Nanobody mutations against a Desulfuribacillus putative Se/S carrier protein-like domain-containing protein

Target sequence: MNRNYNRLLTFDSTHQALQLETILDTMDIDFDIRPIPPALYAGCGLAIEFKSEDIDTVKQAITEHQVVSKSFYKKVDKQYIEL

Starting nanobody binder, numbered sequentially along the chain: QVQLVQSGGGLVQAGGSLRLSCAASVRISSFLKMGWYRQAPGKQRELVADITHKGRTNYADSGKGRFTISRDNAKNTVYLQMNRLKPEDTAVYYCHAESFRGGGDEAWGQGTQVTVSS

The two are predicted to dock like this:
């Protein structure tokens, strides 16, 4: 169980974050839900983090289930860079 | 004020088992997740296991399938069952709860010493 996640997705509402959590729970990917990092606080207090290898799978799930999300980030040395 | 009260630590011989308990002063369903961290002398505090509001569990590699986190919503309590304990598991174990709100809205238990003798 590796918790070294290097991708993060934000949302405009807690509802949207919980919606995607439910969808991703039905899939075989390694992810976690967490409070939005202080450096990125804007709107929703929750974020979903995952590994770079799963980004296409996450994007596909968003499209297929019509989930509204805000921004994808990559994590580099404690900094978040918007993708 | 959220309070987390821990119990269940102590001295045990290698190969033994302990169950740690963490009782919350509020409903544990109000947390995004709860978990256990540990800190050995001279080391950084590290995650041992956590459990989310939906019951999804996550374990650090150090437990190697020996540790099980669980919760009992009726008792407002989270448990860590530790089996096949090793001397390297010796540490102070801390219960942790994290809210749905960001910005450092979290609680820690007081710490429970676990000592595993060879």
């Amino acid at each position: 169980m590796n918790r070294n996640y290097n991708r993060l997705l934000t949302f405009d509402s807690t509802h949207q974050a919980l919606q995607l959590e439910t969808i991703l729970d039905t899939m075989d990917i390694d992810f976690d839900i967490r409070p939005i990092p202080p450096a990125l606080y804007a709107g929703c207090g929750l974020a979903i983090e995952f590994k770079s290898e799963d980004i296409d799978t996450v994007k596909q799930a968003i499209t297929e289930h019509q989930v509204v999300s805000k921004s994808f980030y990559k994590k580099v040395d404690k900094q978040y860079i918007e993708l | 004020q959220v309070q987390l009260v821990q119990s269940g630590g102590g001295l045990v011989q290698a190969g033994g088992s302990l169950r740690l308990s963490c009782a919350a002063s509020v409903r544990i369903s109000s947390f995004l997740k709860m978990g256990w961290y540990r800190q050995a002398p001279g080391k950084q505090r590290e995650l041992v296991a956590d459990i989310t509001h939906k019951g999804r569990t996550n374990y650090a590699d150090s437990g190697k399938g020996r540790f099980t986190i669980s919760r009992d919503n009726a008792k407002n309590t989270v448990y860590l069952q530790m089996n096949r304990l090793k001397p390297e598991d010796t540490a102070v174990y801390y219960c942790h709860a994290e809210s749905f709100r960001g910005g450092g809205d979290e609680a820690w238990g007081q710490g429970t010493q676990v000592t595993v003798s060879s």

All structures and binding effects described here were computed, not measured.

Trial 1. N58D and G102E were made together. Binder N58 (CDR2) had rested against target R3, and G102 (CDR3) had grazed target P35. Predicted engagement of the target waned relative to the starting design. No reliable pose emerged, so neither new acidic residue could be singled out.

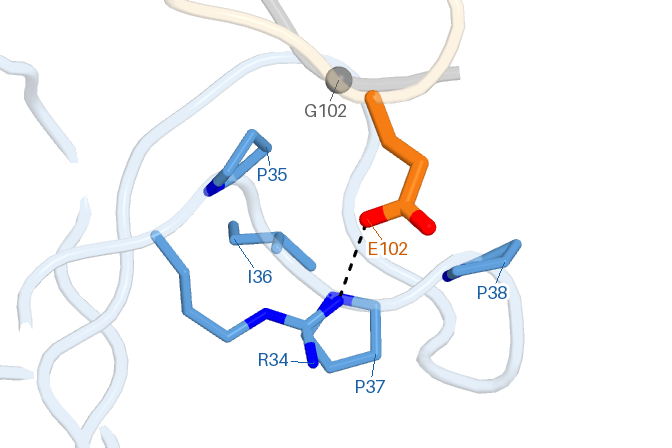
G102E with target R34 through P38, showing the old side chain in gray, the new one in orange and target residues in blue. Each close-up shows one of several predicted models, with close polar atoms joined by dashes; the text follows the consensus of the predictions, so the two can differ.

Trial 2. L32M replaced a CDR1 leucine nestled against target I33, R34, P35 and L46. Annotation for L32M: predicted to be affinity-reducing. The complex could not be modelled with confidence. Branched leucine may have suited this largely nonpolar patch better than flexible methionine.

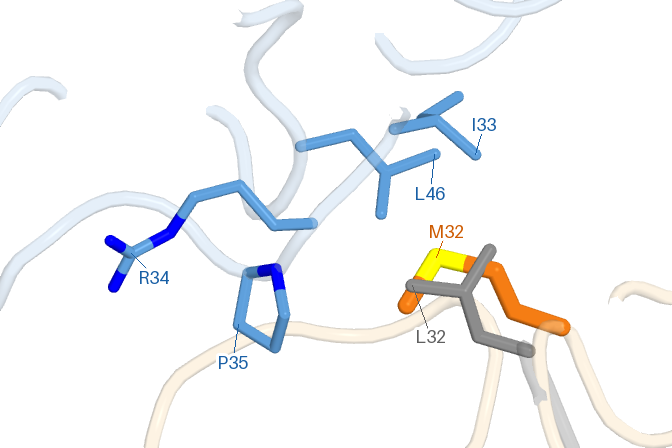
L32M with target I33, R34, P35 and L46.

Trial 3. D105E lengthened a CDR3 residue that had no lasting contact with the target. Predicted affinity was about maintained, and the mutation was not kept. E105 also stayed clear of the target, which probably explained the indifference, although binder D61 lost its hydrogen bond to the target's M1 backbone.

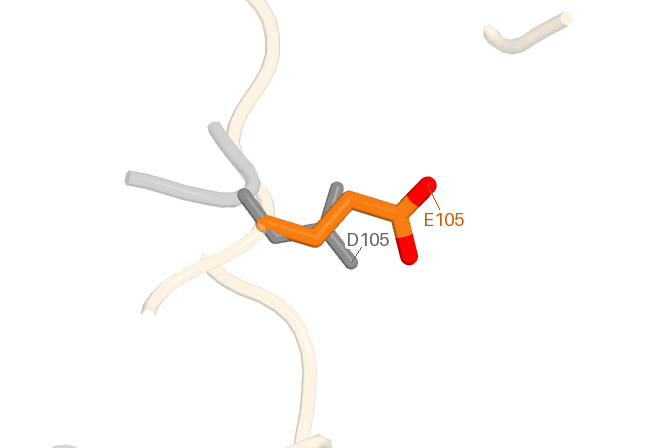
D105E, with no target residue near enough to draw.

Trial 4. N58S shortened the side chain lying against target R3. Carrying N58S, the binder formed a stronger predicted interaction than the starting design and became the running best. S58 settled against target M1, suggesting that a smaller residue accommodated the target's N-terminus more easily.

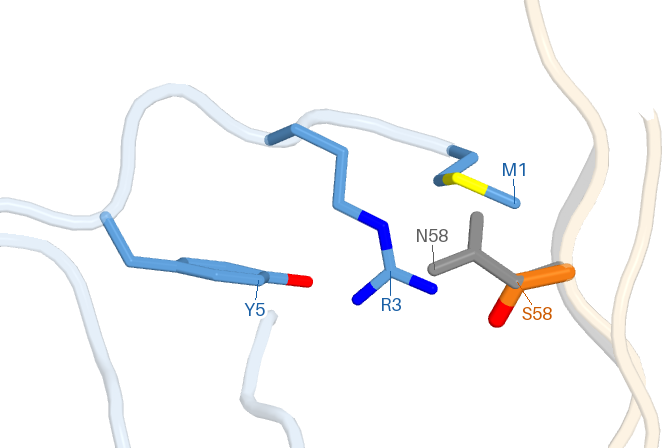
N58S with target M1, R3 and Y5.

Trial 5. H53Y and S58T were combined in CDR2. H53 had leaned on and hydrogen-bonded to target E21, while S58 had met target M1. Modelled engagement waned. Y53 kept the E21 contacts and added target L18, but T58 only brushed target R3, and binder Y59 lost its backbone hydrogen bond with M1. Disturbance at the target's N-terminus may have outweighed the added contact.

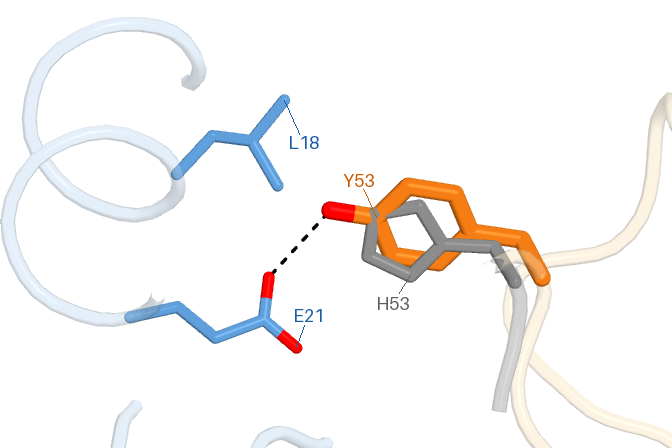
H53Y with target L18 and E21.

Trial 6. Y59R was paired with G102N. Binder Y59 had shared a backbone hydrogen bond with target M1, and G102 had skimmed target P35, G43, C44 and G45. The pair was annotated as affinity-reducing in the prediction. R59 retained only a faint touch on M1, and N102 stayed loosely beside G43 through G45. Losing the hydrogen bond or glycine's flexibility could have contributed.

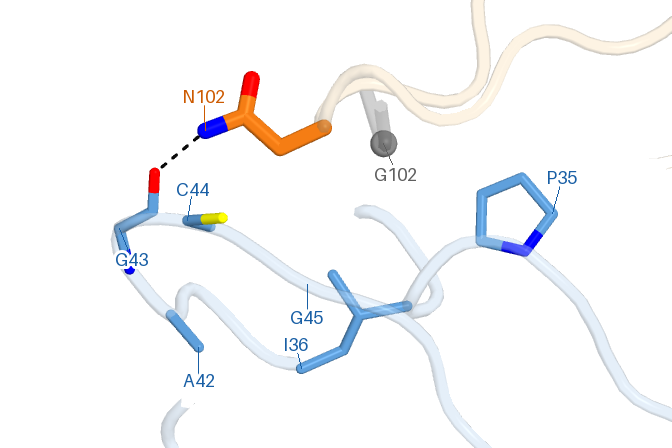
G102N with target P35, I36 and A42 through G45.

Trial 7. K54L and Y59L were logged together. Binder K54 had lain against target E21, hydrogen-bonded to T22 and formed a salt bridge with D25, while Y59 had bonded to the target's M1 backbone. Predicted affinity improved, and both mutations entered the running best. L54 rested on E21 and D25, and L59 had no persistent contact. Binder F100 gained target L18, while binder L32 lost target R34. Exposed salt bridges often contribute little, so nonpolar contact along this helix may have compensated, but neither mutation could be credited alone.

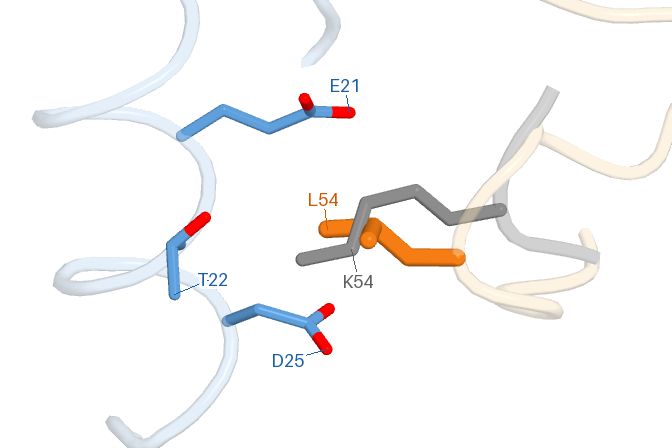
K54L with target E21, T22 and D25.

Trial 8. F100L removed the CDR3 aromatic ring that sat against target L18. Carrying F100L, the binder had a weaker computed interaction than the running best. L100 still reached L18, but presumably covered less of this hydrophobic spot.

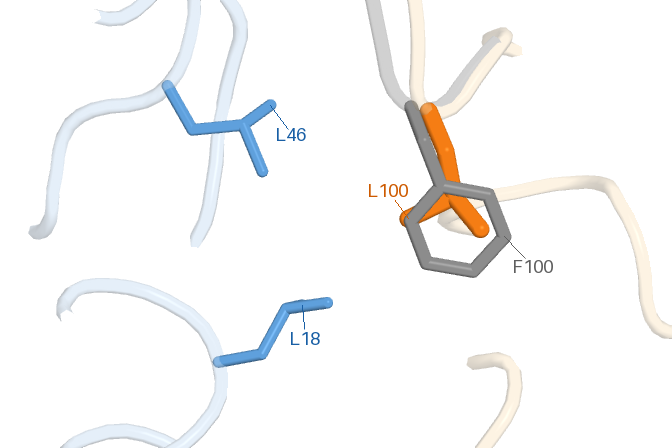
F100L with target L18 and L46.

Trial 9. H53K came with S58D. Binder H53 had hydrogen-bonded to target E21, and S58 had by now only light contact with target R3. Predicted engagement fell sharply, and no dependable pose was found. Offering opposite charges to E21 and R3 was evidently not enough. D58 had also appeared in trial 1, but was never tested alone.

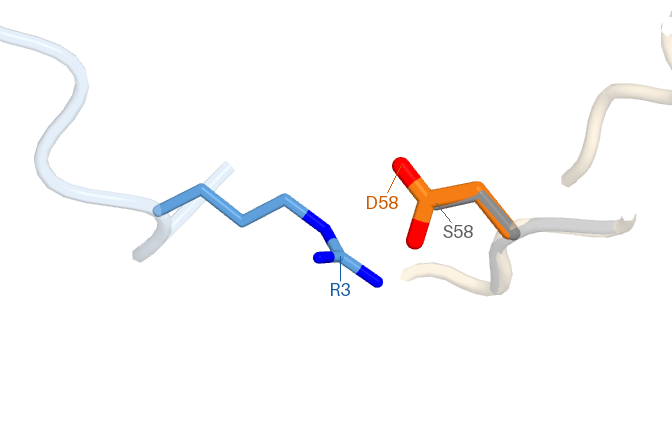
S58D with target R3, the variant overlaid on the earlier design's pose.

Trial 10. F100M and R101D changed adjacent CDR3 residues. F100 had contacted target L18, and R101 had grazed target G45. Annotation for the pair: roughly affinity-neutral by prediction, leaving the running best in place. M100 kept the L18 contact, and D101 lightly touched target T14, C44 and G45. Methionine may have reached well enough to replace the ring while position 101 remained peripheral, though opposing effects could have cancelled.

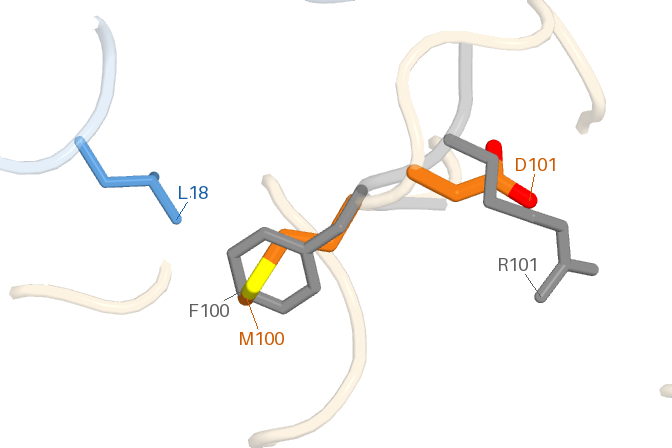
F100M and R101D with target L18.

Trial 11. K33Q and R101H were logged next. Binder K33 (CDR1) had formed a salt bridge with target D32 and a hydrogen bond to the target's I33 backbone, whereas R101 had scarcely met target G45. Predicted affinity worsened greatly, with no trustworthy pose. Loss of the lysine's charge seemed the likelier cause, since position 101 had tolerated a charge reversal in trial 10, but K33Q was not isolated.

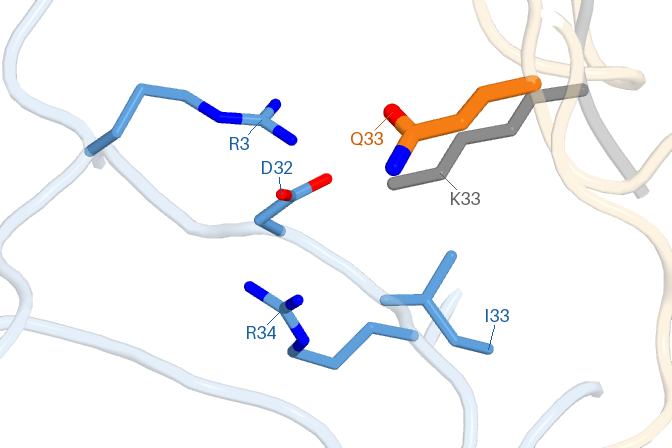
K33Q with target R3, D32, I33 and R34.

Trial 12. S58T, alone this time, added a methyl group to the serine that brushed target R3. The variant's predicted interaction was weaker than that of the running best. T58 made fuller contact with R3, so extra contact here brought no benefit. Its branched side chain may have crowded the site, which could also have accounted for trial 5.

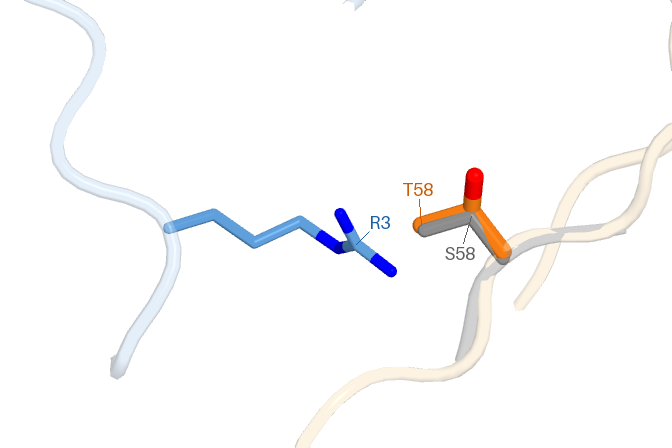
S58T with target R3.

Trial 13. L32Q put a polar amide where binder L32 had lain against target I33 and L46. Computed engagement dropped steeply, and the binder could not be placed reliably. Glutamine probably paid a price for shedding water against this hydrophobic pair.

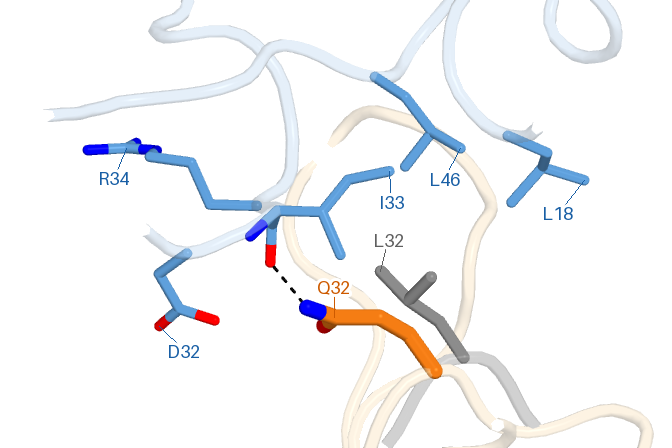
L32Q with target L18, D32, I33, R34 and L46.

Trial 14. G103R gave a long side chain to a CDR3 position that had only skimmed target P35. Annotation for G103R: predicted to be affinity-enhancing, and adopted into the running best. R103 hydrogen-bonded to the backbone of target A42 and G43 and lay against G45. Arginine's reach and hydrogen-bond donors likely suited this loop, whose small residues leave the backbone accessible.

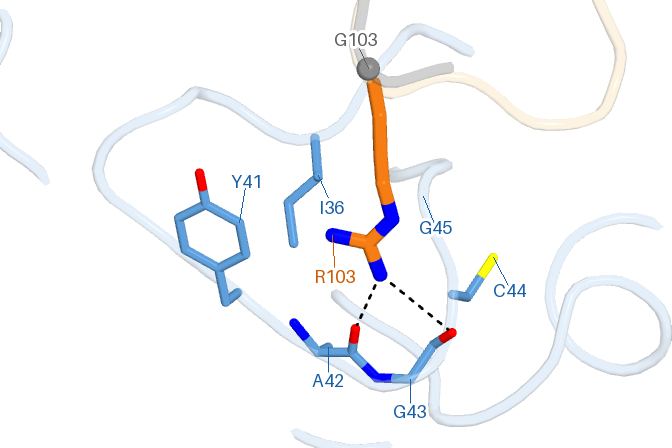
G103R with target I36 and Y41 through G45.

Trial 15. L32M was logged again, now on the design containing R103, where binder L32 still contacted target I33 and L46. Predicted affinity worsened. M32 touched the same two residues, so the contacts did not explain the loss. Together with trials 2 and 13, it suggested that both leucine's shape and its nonpolar character mattered.

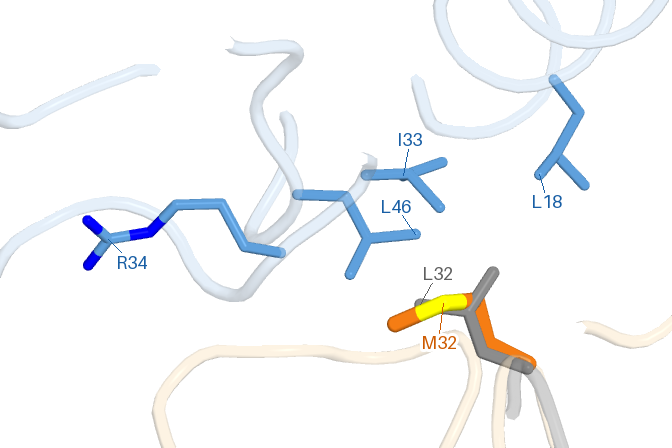
L32M with target L18, I33, R34 and L46.

Trial 16. T52S removed a methyl group from a CDR2 residue at the fringe of target E21. Carrying T52S, the binder was expected to interact more weakly than the running best. S52 kept the same marginal contact, leaving the cause unclear. Threonine may have helped to hold the loop's shape.

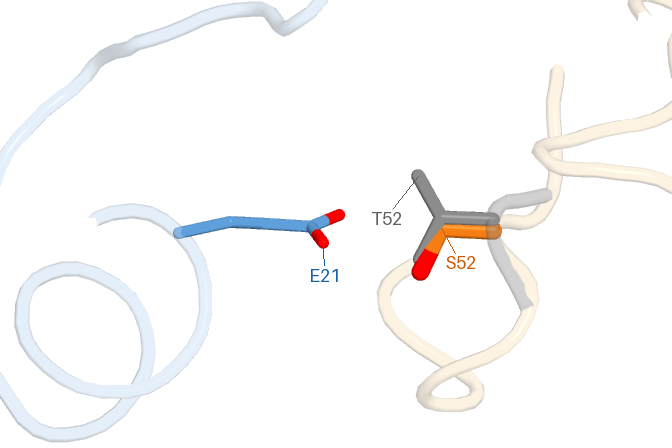
T52S with target E21.

Trial 17. S58N restored the starting residue where binder S58 rested against target M1. Predicted engagement waned. N58 also met M1, so that contact alone could not explain serine's advantage in trial 4. A preference for a small side chain fitted all the variants tried here.

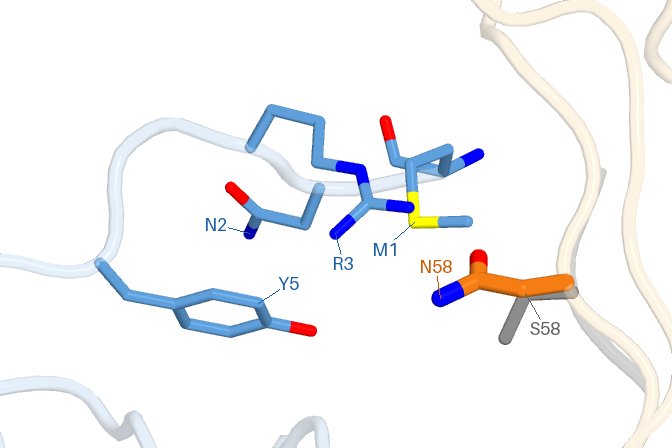
S58N with target M1, N2, R3 and Y5.

The best design overall came from trial 14 and carried K54L, N58S, Y59L and G103R. Its predicted binding was far better than that of the starting design, and its interface was modelled with moderate confidence.

Final binder sequence: QVQLVQSGGGLVQAGGSLRLSCAASVRISSFLKMGWYRQAPGKQRELVADITHLGRTSLADSGKGRFTISRDNAKNTVYLQMNRLKPEDTAVYYCHAESFRGRGDEAWGQGTQVTVSS

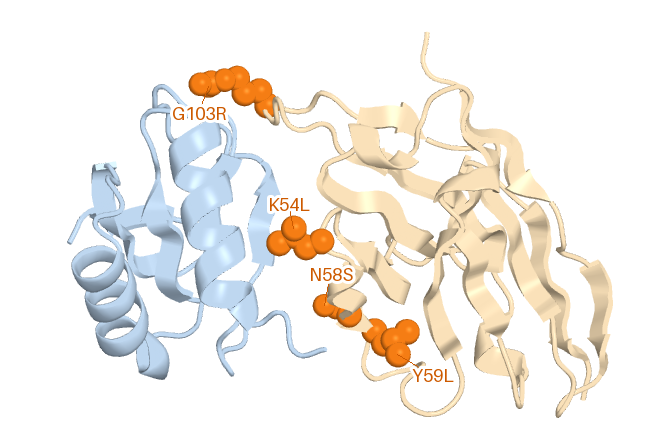
The final complex, with the target in pale blue, the binder in pale orange and side chains differing from the start as orange spheres.

Against this target, the predictions favored leucine at binder position 32, covering target I33 and L46, and probably lysine at 33, pairing with target D32. They favored phenylalanine, or possibly methionine, at 100 against target L18, and arginine at 103 to bond with the target's A42 and G43 backbone. Along the target's acidic helix, the best model used binder H53 on E21 and L54 on E21 and D25, with T52 alongside. At the target's N-terminus it used a small serine at 58, with the backbone of binder L59 again bonded to M1. Binder D50 and R56 formed salt bridges with target R3 and D25, respectively, but were never varied.

The predictions argued against methionine and especially glutamine at binder position 32, serine at 52, leucine at 100, and threonine or asparagine at 58. Removing the charge at 33, placing aspartate at 58 and replacing H53 or G102 were also disfavored, though only in combination with other mutations.